# Mutating a minibinder against an FKBP-type isomerase

Our target is an FKBP-type peptidyl-prolyl cis-trans isomerase from Pseudomonadota.

Target sequence: MRAGDIVAGTGDKAEPGKMVTVHYAGWLWENNKPTRMFDSSYKRGQPFEFLLGQGKVIKGWDEGVAYMKVGGKRALLIPPYLAYGARGNGRIIPPNATLFFEIELVGVR

Starting binder: QNESSDEKLIQYVEEISEAFESVFAIFIAEKLLNGQGSSSDLVKDLSAIRDRFKAELEELEEYLREKLKQQ

The predicted pose of the binder on its target:
């Protein structure tokens, strides 16, 4: 998995076992670039909350969001084995899809 | 009126916002994950500019939805 910080955060740290609140957008990754946006919390107007490090989300998120600080934005390039694997996810995520995410850490509690 | 001009405009604003966001995602990915060189300040600045434009598009969308309610 590859990651890069767009913006470094300055607030509370996302540690495993904490509840984290994120905004995100996700794209399929094809031909070495993001192609189709398949999900966005910004479009729903509501951030997404999950328990970090507990397998409540794809493994690439549990690994990639860990130790971000609130206010940070991080780009993640997640290979299939840390996402939905050979199975994919319905008709939205095809088999063996690599995913590109931008994740903004909005809160930790 | 199944589809007013205001409803079509809202759809176009949403499509423009998604397309705009995706174009920046391509550039951010290239600078952070595919490419090499100094991209940190540029990527941060482009992200901030994208956020500003997204905020303006959201205000436009909200305005149009409010105008639709008054019909």
């Amino acid at each position: 998995m590859r990651a890069g910080d767009i913006v470094a955060g300055t607030g509370d740290k996302a540690e495993p076992g904490k509840m984290v609140t994120v905004h995100y957008a996700g794209w399929l990754w094809e031909n070495n670039k993001p192609t189709r946006m398949f999900d966005s919390s910004y479009k729903r107007g509501q951030p997404f909350e999950f328990l970090l490090g507990q397998g409540k989300v794809i493994k690439g998120w549990d690994e990639g969001v860990a130790y971000m600080k609130v206010g940070g934005k991080r780009a993640l390039l997640i290979p299939p084995y840390l996402a939905y694997g050979a199975r994919g996810n319905g008709r939205i995520i095809p088999p063996n899809a690599t995913l590109f995410f931008e994740i903004e850490l909005v809160g930790v509690r | 009126q199944n589809e007013s001009s205001d409803e079509k405009l809202i759809q176009y604003v949403e499509e423009i916002s998604e397309a705009f966001e995706s174009v920046f995602a391509i550039f951010i990915a290239e600078k952070l994950l595919n490419g090499q060189g100094s991209s940190s300040d540029l990527v941060k600045d482009l992200s901030a500019i994208r956020d500003r434009f997204k905020a303006e598009l959201e205000e436009l969308e909200e305005y149009l939805r409010e105008k639709l309610k008054q019909q």

Every structure and binding outcome here is a computational prediction, and none has been measured.

## Step 1: leucine 32 to serine, arginine 50 to tyrosine

We begin with two binder mutations, and the modelled interface deteriorates. Leu32, on the first helix, rests against the target's Gly4 and Ile6, while Arg50, on the second, forms a salt bridge with its Glu102. The variant has no reliable placement, and either loss could be responsible. The starting design remains the running best.

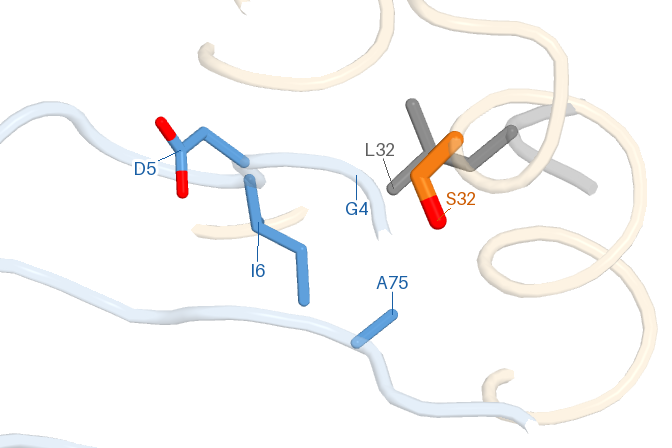
Leucine 32 to serine near the target's Gly4, Ile6 and Ala75, with the old side chain gray, the new one orange and target residues blue. Throughout, dashed lines are the polar contacts of just the one model drawn; only those that persist from model to model count as bonds in the text.

## Step 2: serine 22 to phenylalanine

With phenylalanine here, the design is predicted to bind worse. Ser22 touches the target's Trp27 and hydrogen-bonds to it. A phenyl ring cannot keep that bond and may be too bulky, which could explain why the binder's position becomes uncertain.

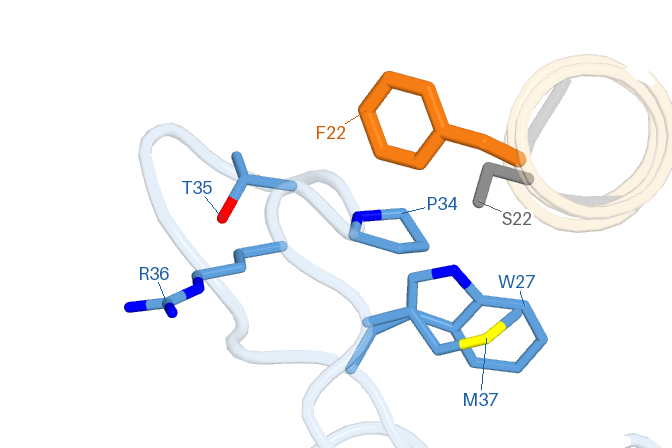
Serine 22 to phenylalanine, overlaid on the earlier pose, near the target's Trp27, Pro34 and Met37.

## Step 3: glutamate 21 to isoleucine

This mutation leaves predicted binding about the same. Isoleucine meets the target's Trp27 and Met37 just as glutamate does, and the binder's Leu33 gains contact with the target's Leu77. The charge at 21 seems dispensable, but without a clear gain we keep glutamate.

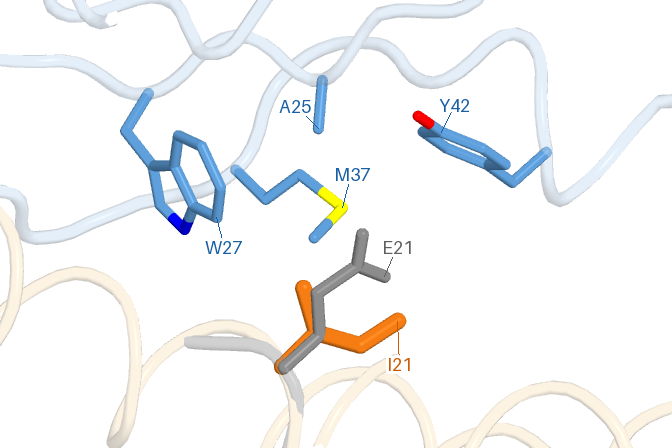
Glutamate 21 to isoleucine beside the target's Trp27, Met37 and Tyr42.

## Step 4: isoleucine 28 to tyrosine

The tyrosine variant is expected to be a weaker binder. Ile28 makes a hydrophobic contact with Ile6 on a target strand. No dependable pose emerges with tyrosine, perhaps because its long ring fits that space poorly.

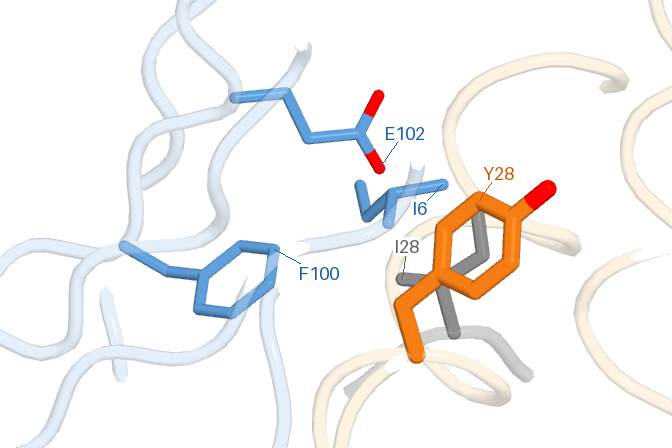
Isoleucine 28 to tyrosine near the target's Ile6, Phe100 and Glu102.

## Step 5: alanine 25 to arginine, isoleucine 28 to leucine

Under this pair, the modelled interface deteriorates and the docking becomes uncertain. Ala25 nestles against the target's Trp27 and Pro34, where a long, charged arginine plausibly lacks room. Leucine may also disturb the contact with the target's Ile6, and we cannot separate the two.

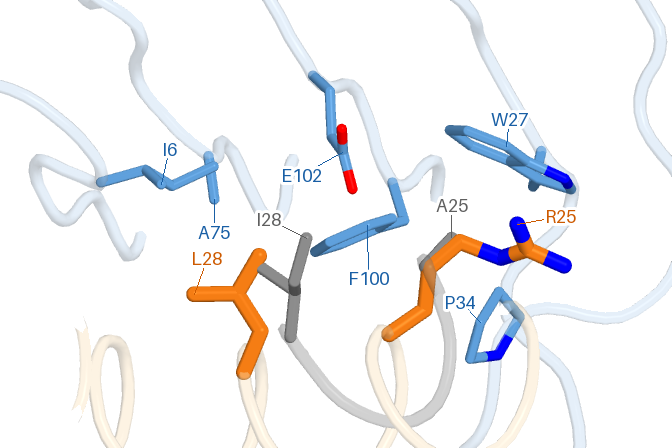
Alanine 25 to arginine and isoleucine 28 to leucine near the target's Ile6, Trp27 and Pro34.

## Step 6: leucine 32 to lysine

Lysine is predicted to bind worse, with no well-defined pose. This time position 32 changes alone, so we can infer that its site by the target's Gly4 and Ile6 prefers a nonpolar side chain to a positive charge.

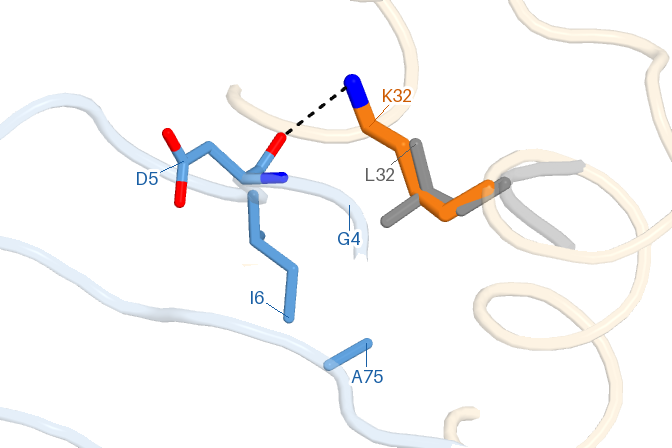
Leucine 32 to lysine beside the target's Gly4, Asp5 and Ile6.

## Step 7: leucine 33 to glycine

Here we get a weaker expected binder that cannot be placed reliably. Leu33 leans on the target's Arg2, Ala3 and Phe100, and its backbone hydrogen-bonds to Arg2. Glycine removes the side chain and may also loosen the helix.

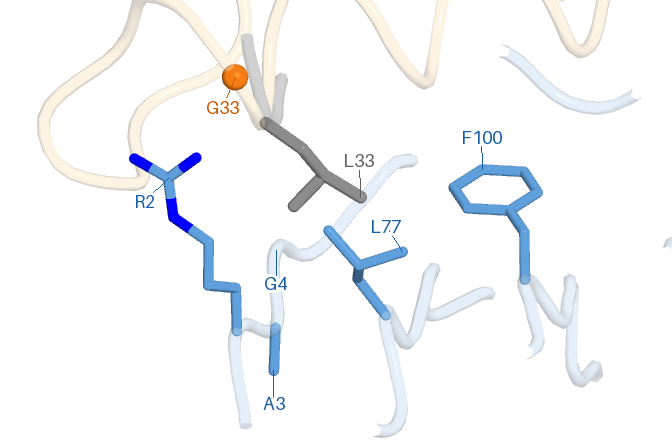
Leucine 33 to glycine near the target's Arg2, Ala3 and Phe100.

## Step 8: leucine 33 to valine

With valine, the modelled interface holds about level. The backbone bond to the target's Arg2 survives, and the side chain trades leucine's partners for the target's Trp29. Position 33 apparently needs some hydrophobic bulk but tolerates different shapes. We stay with the starting design.

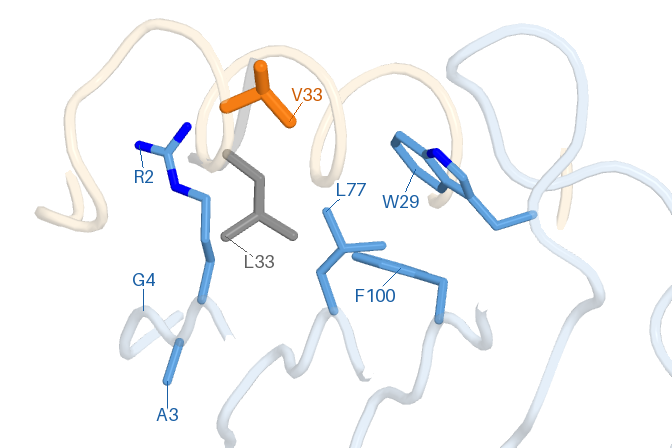
Leucine 33 to valine near the target's Arg2, Trp29 and Phe100.

## Step 9: isoleucine 26 to tryptophan, leucine 32 to phenylalanine

The design with both aromatics is predicted to bind worse. Ile26 lies against the target's Pro34, and Leu32 against its Gly4 and Ile6. The variant finds no convincing pose, and either rigid ring might be crowding the interface.

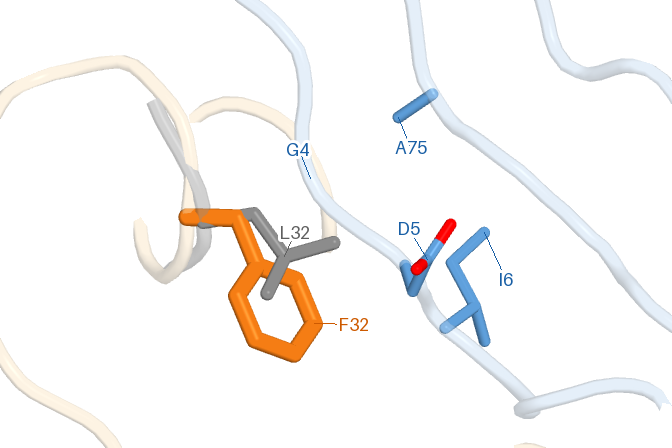
Leucine 32 to phenylalanine beside the target's Gly4, Ile6 and Ala75.

## Step 10: lysine 54 to arginine

With arginine, the modelled interface improves. Lys54, on the second helix, only grazes the target's Tyr42, whereas arginine settles against it, probably because its flat guanidinium group suits an aromatic ring. Although the binder's Ser22 loses its packing against the target's Trp27, this becomes the running best.

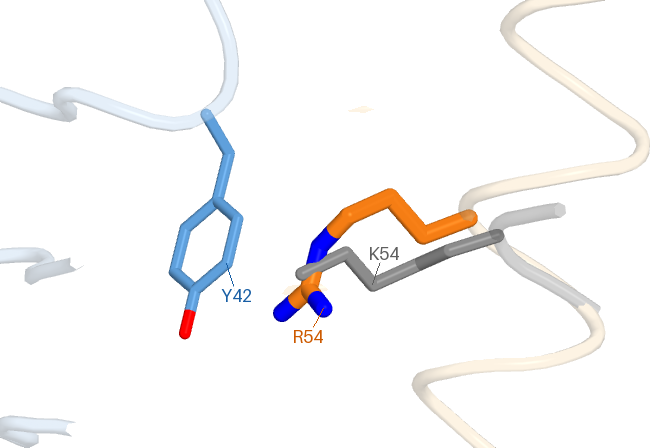
Lysine 54 to arginine beside the target's Tyr42.

## Step 11: serine 40 to isoleucine, arginine 54 to methionine

This variant is expected to be a much weaker binder, and its placement is unresolved. Methionine gives up the guanidinium beside the target's Tyr42. Ser40 has no steady target contact, but isoleucine could distort its loop, so either mutation may be responsible. We keep Ser40 and Arg54.

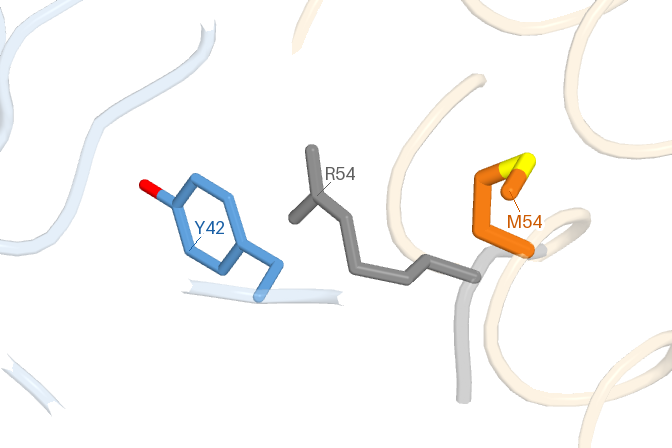
Arginine 54 to methionine beside the target's Tyr42.

## Step 12: glutamate 21 to aspartate, serine 22 to threonine

Together, these are predicted to bind better. Aspartate preserves the contact with the target's Met37. Threonine keeps the hydrogen bond to its Trp27 and restores packing there, plausibly through the extra methyl group. Neither mutation is tested alone, and both enter the running best.

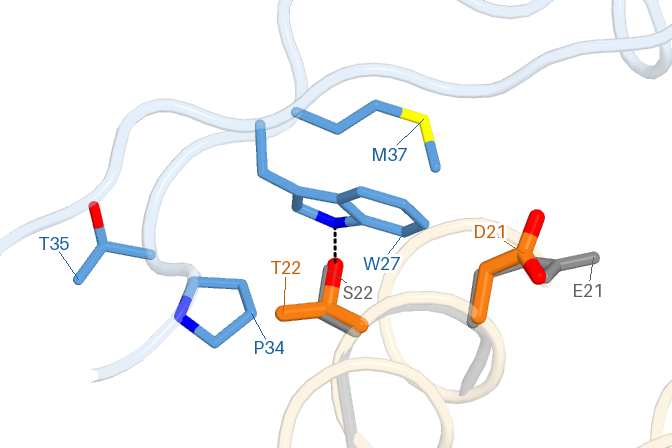
Serine 22 to threonine and glutamate 21 to aspartate near the target's Trp27 and Met37.

## Step 13: glutamate 18 to asparagine, alanine 29 to tyrosine

The modelled interface deteriorates with this pair. At 18, a salt bridge to the target's Lys43 becomes a hydrogen bond, and contact with its Met37 disappears. Tyrosine still touches the target's Trp29 and Phe100 but loses alanine's contact with Pro34. The binder's Asn34 also loses its hydrogen bond to the backbone of the target's Asn32. Either mutation could account for the decline, and we keep neither.

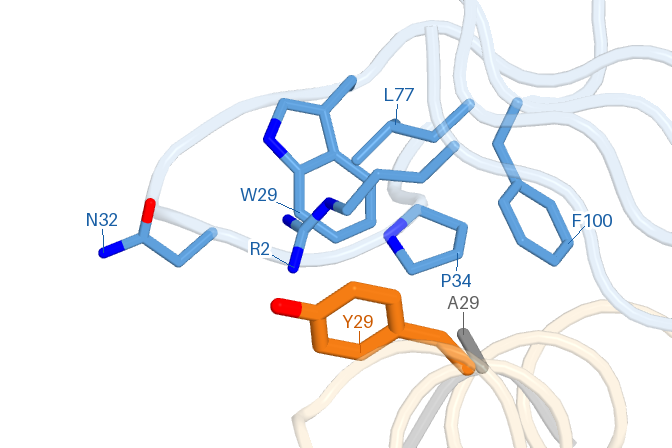
Alanine 29 to tyrosine near the target's Trp29, Pro34 and Phe100.

## Step 14: glutamate 14 to asparagine, leucine 32 to methionine

Now we have a stronger expected binder. Methionine leaves leucine's site at the target's Gly4 and Ile6 to reach Arg2, Ala3, Ala75 and Phe100, and its backbone bonds to Arg2. The binder's Leu33 relinquishes the target's Arg2 and Ala3 and gains Trp29. The binder's Phe24 and Ile28 pick up the target's Ile6 and Phe100, respectively.

A flexible, nonpolar chain may fit where serine, lysine and phenylalanine do not. Position 14 has no steady contact before or after, though its change in charge could contribute. Both mutations carry forward.

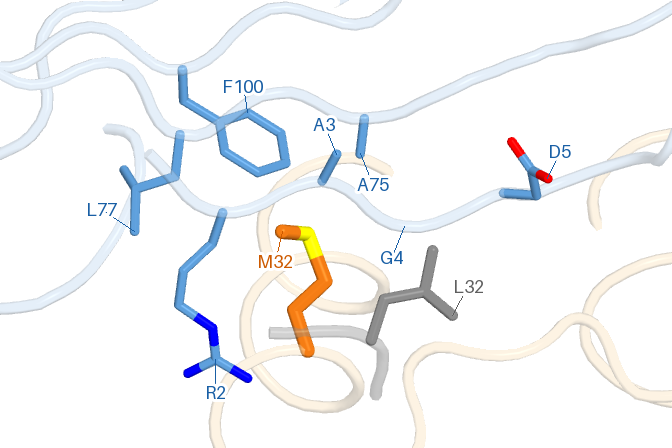
Leucine 32 to methionine among the target's Arg2, Ala3, Ala75 and Phe100.

## Step 15: glycine 37 to proline, serine 38 to threonine

With these loop mutations, the modelled interface improves. Ser38 only brushes the target's Asp5, while threonine hydrogen-bonds to that residue's backbone and rests against Gly4. The binder's Ser39 gains a bond to the backbone of the target's Ile6. In exchange, the binder's Ile28 and Val43 lose the target's Phe100 and Ile6, respectively. Proline makes no steady contact but may stiffen the loop. The pair joins the running best.

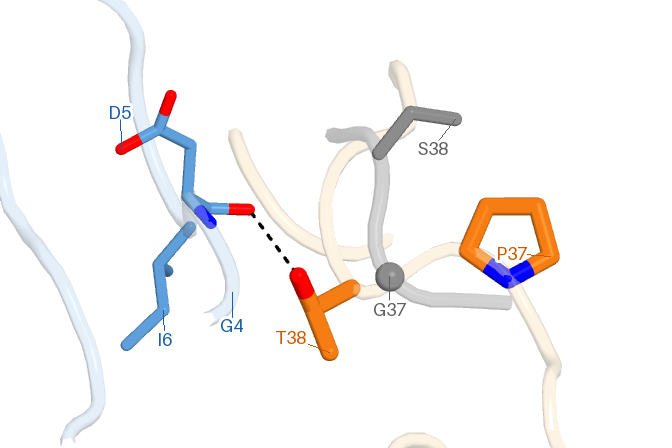
Serine 38 to threonine and glycine 37 to proline near the target's Gly4, Asp5 and Ile6, with the old binder overlaid on the new pose.

## Step 16: isoleucine 16 to proline

The proline variant is predicted to bind far worse, with no trustworthy pose. Ile16 has no steady target contact, so contacts do not explain this. Proline probably disrupts the first helix, which carries much of the interface. We keep isoleucine.

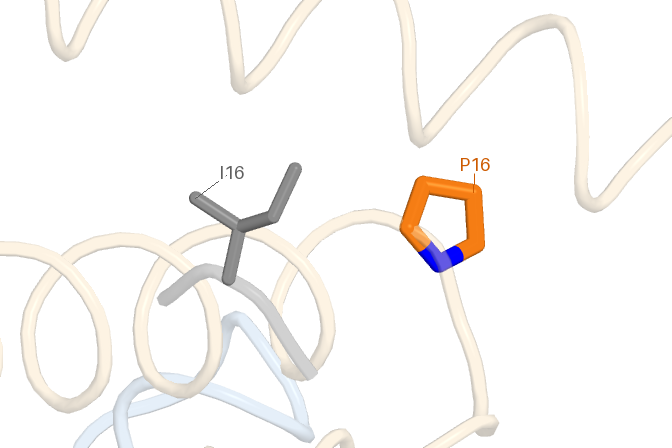
Isoleucine 16 to proline, overlaid on the earlier pose, with no target residue close enough to draw.

## What this target wants from a binder

The overall best comes from step 15 and carries Asn14, Asp21, Thr22, Met32, Pro37, Thr38 and Arg54. It is predicted to bind far better than the starting design, with a confidently modelled interface.

Final binder: QNESSDEKLIQYVNEISEAFDTVFAIFIAEKMLNGQPTSSDLVKDLSAIRDRFRAELEELEEYLREKLKQQ

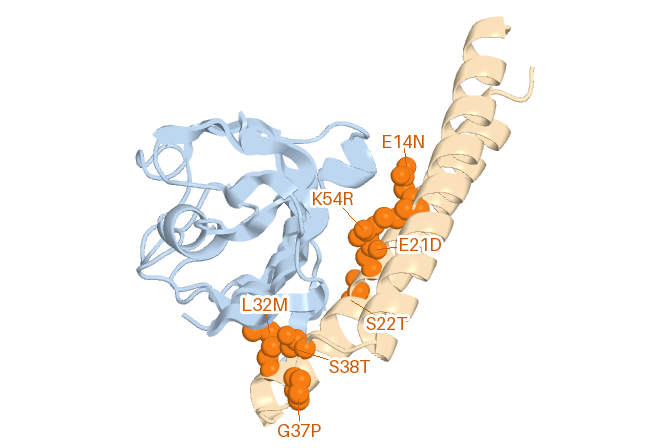
The final complex, with the target pale blue, the binder pale orange and side chains that differ from the start as orange spheres.

The predictions favor a largely nonpolar face on the first helix. Small alanines at 25 and 29 fit against the target's Trp27, Trp29, Pro34 and Phe100. The binder's Phe24 and Ile28 cover the target's Ile6, and Ile26 meets its Pro34. Flexible methionine suits position 32, leucine or valine suits 33, and 22 favors a small hydroxyl-bearing side chain beside the target's Trp27.

Around that face, they favor polar partners. The binder's Thr38 and Ser39 bond to the target's backbone at Asp5 and Ile6, and Arg54 lies against its Tyr42. Salt bridges join the binder's Glu18, Arg50 and Asp51 to the target's Lys43, Glu102 and Lys73, respectively, though none is tested alone.

The predictions disfavor aromatic rings at 22 and 28, lysine at 32, glycine at 33 and proline within the first helix. Bulky replacements at 25, 26, 29 and 32 also look risky, although that evidence comes only from paired mutations.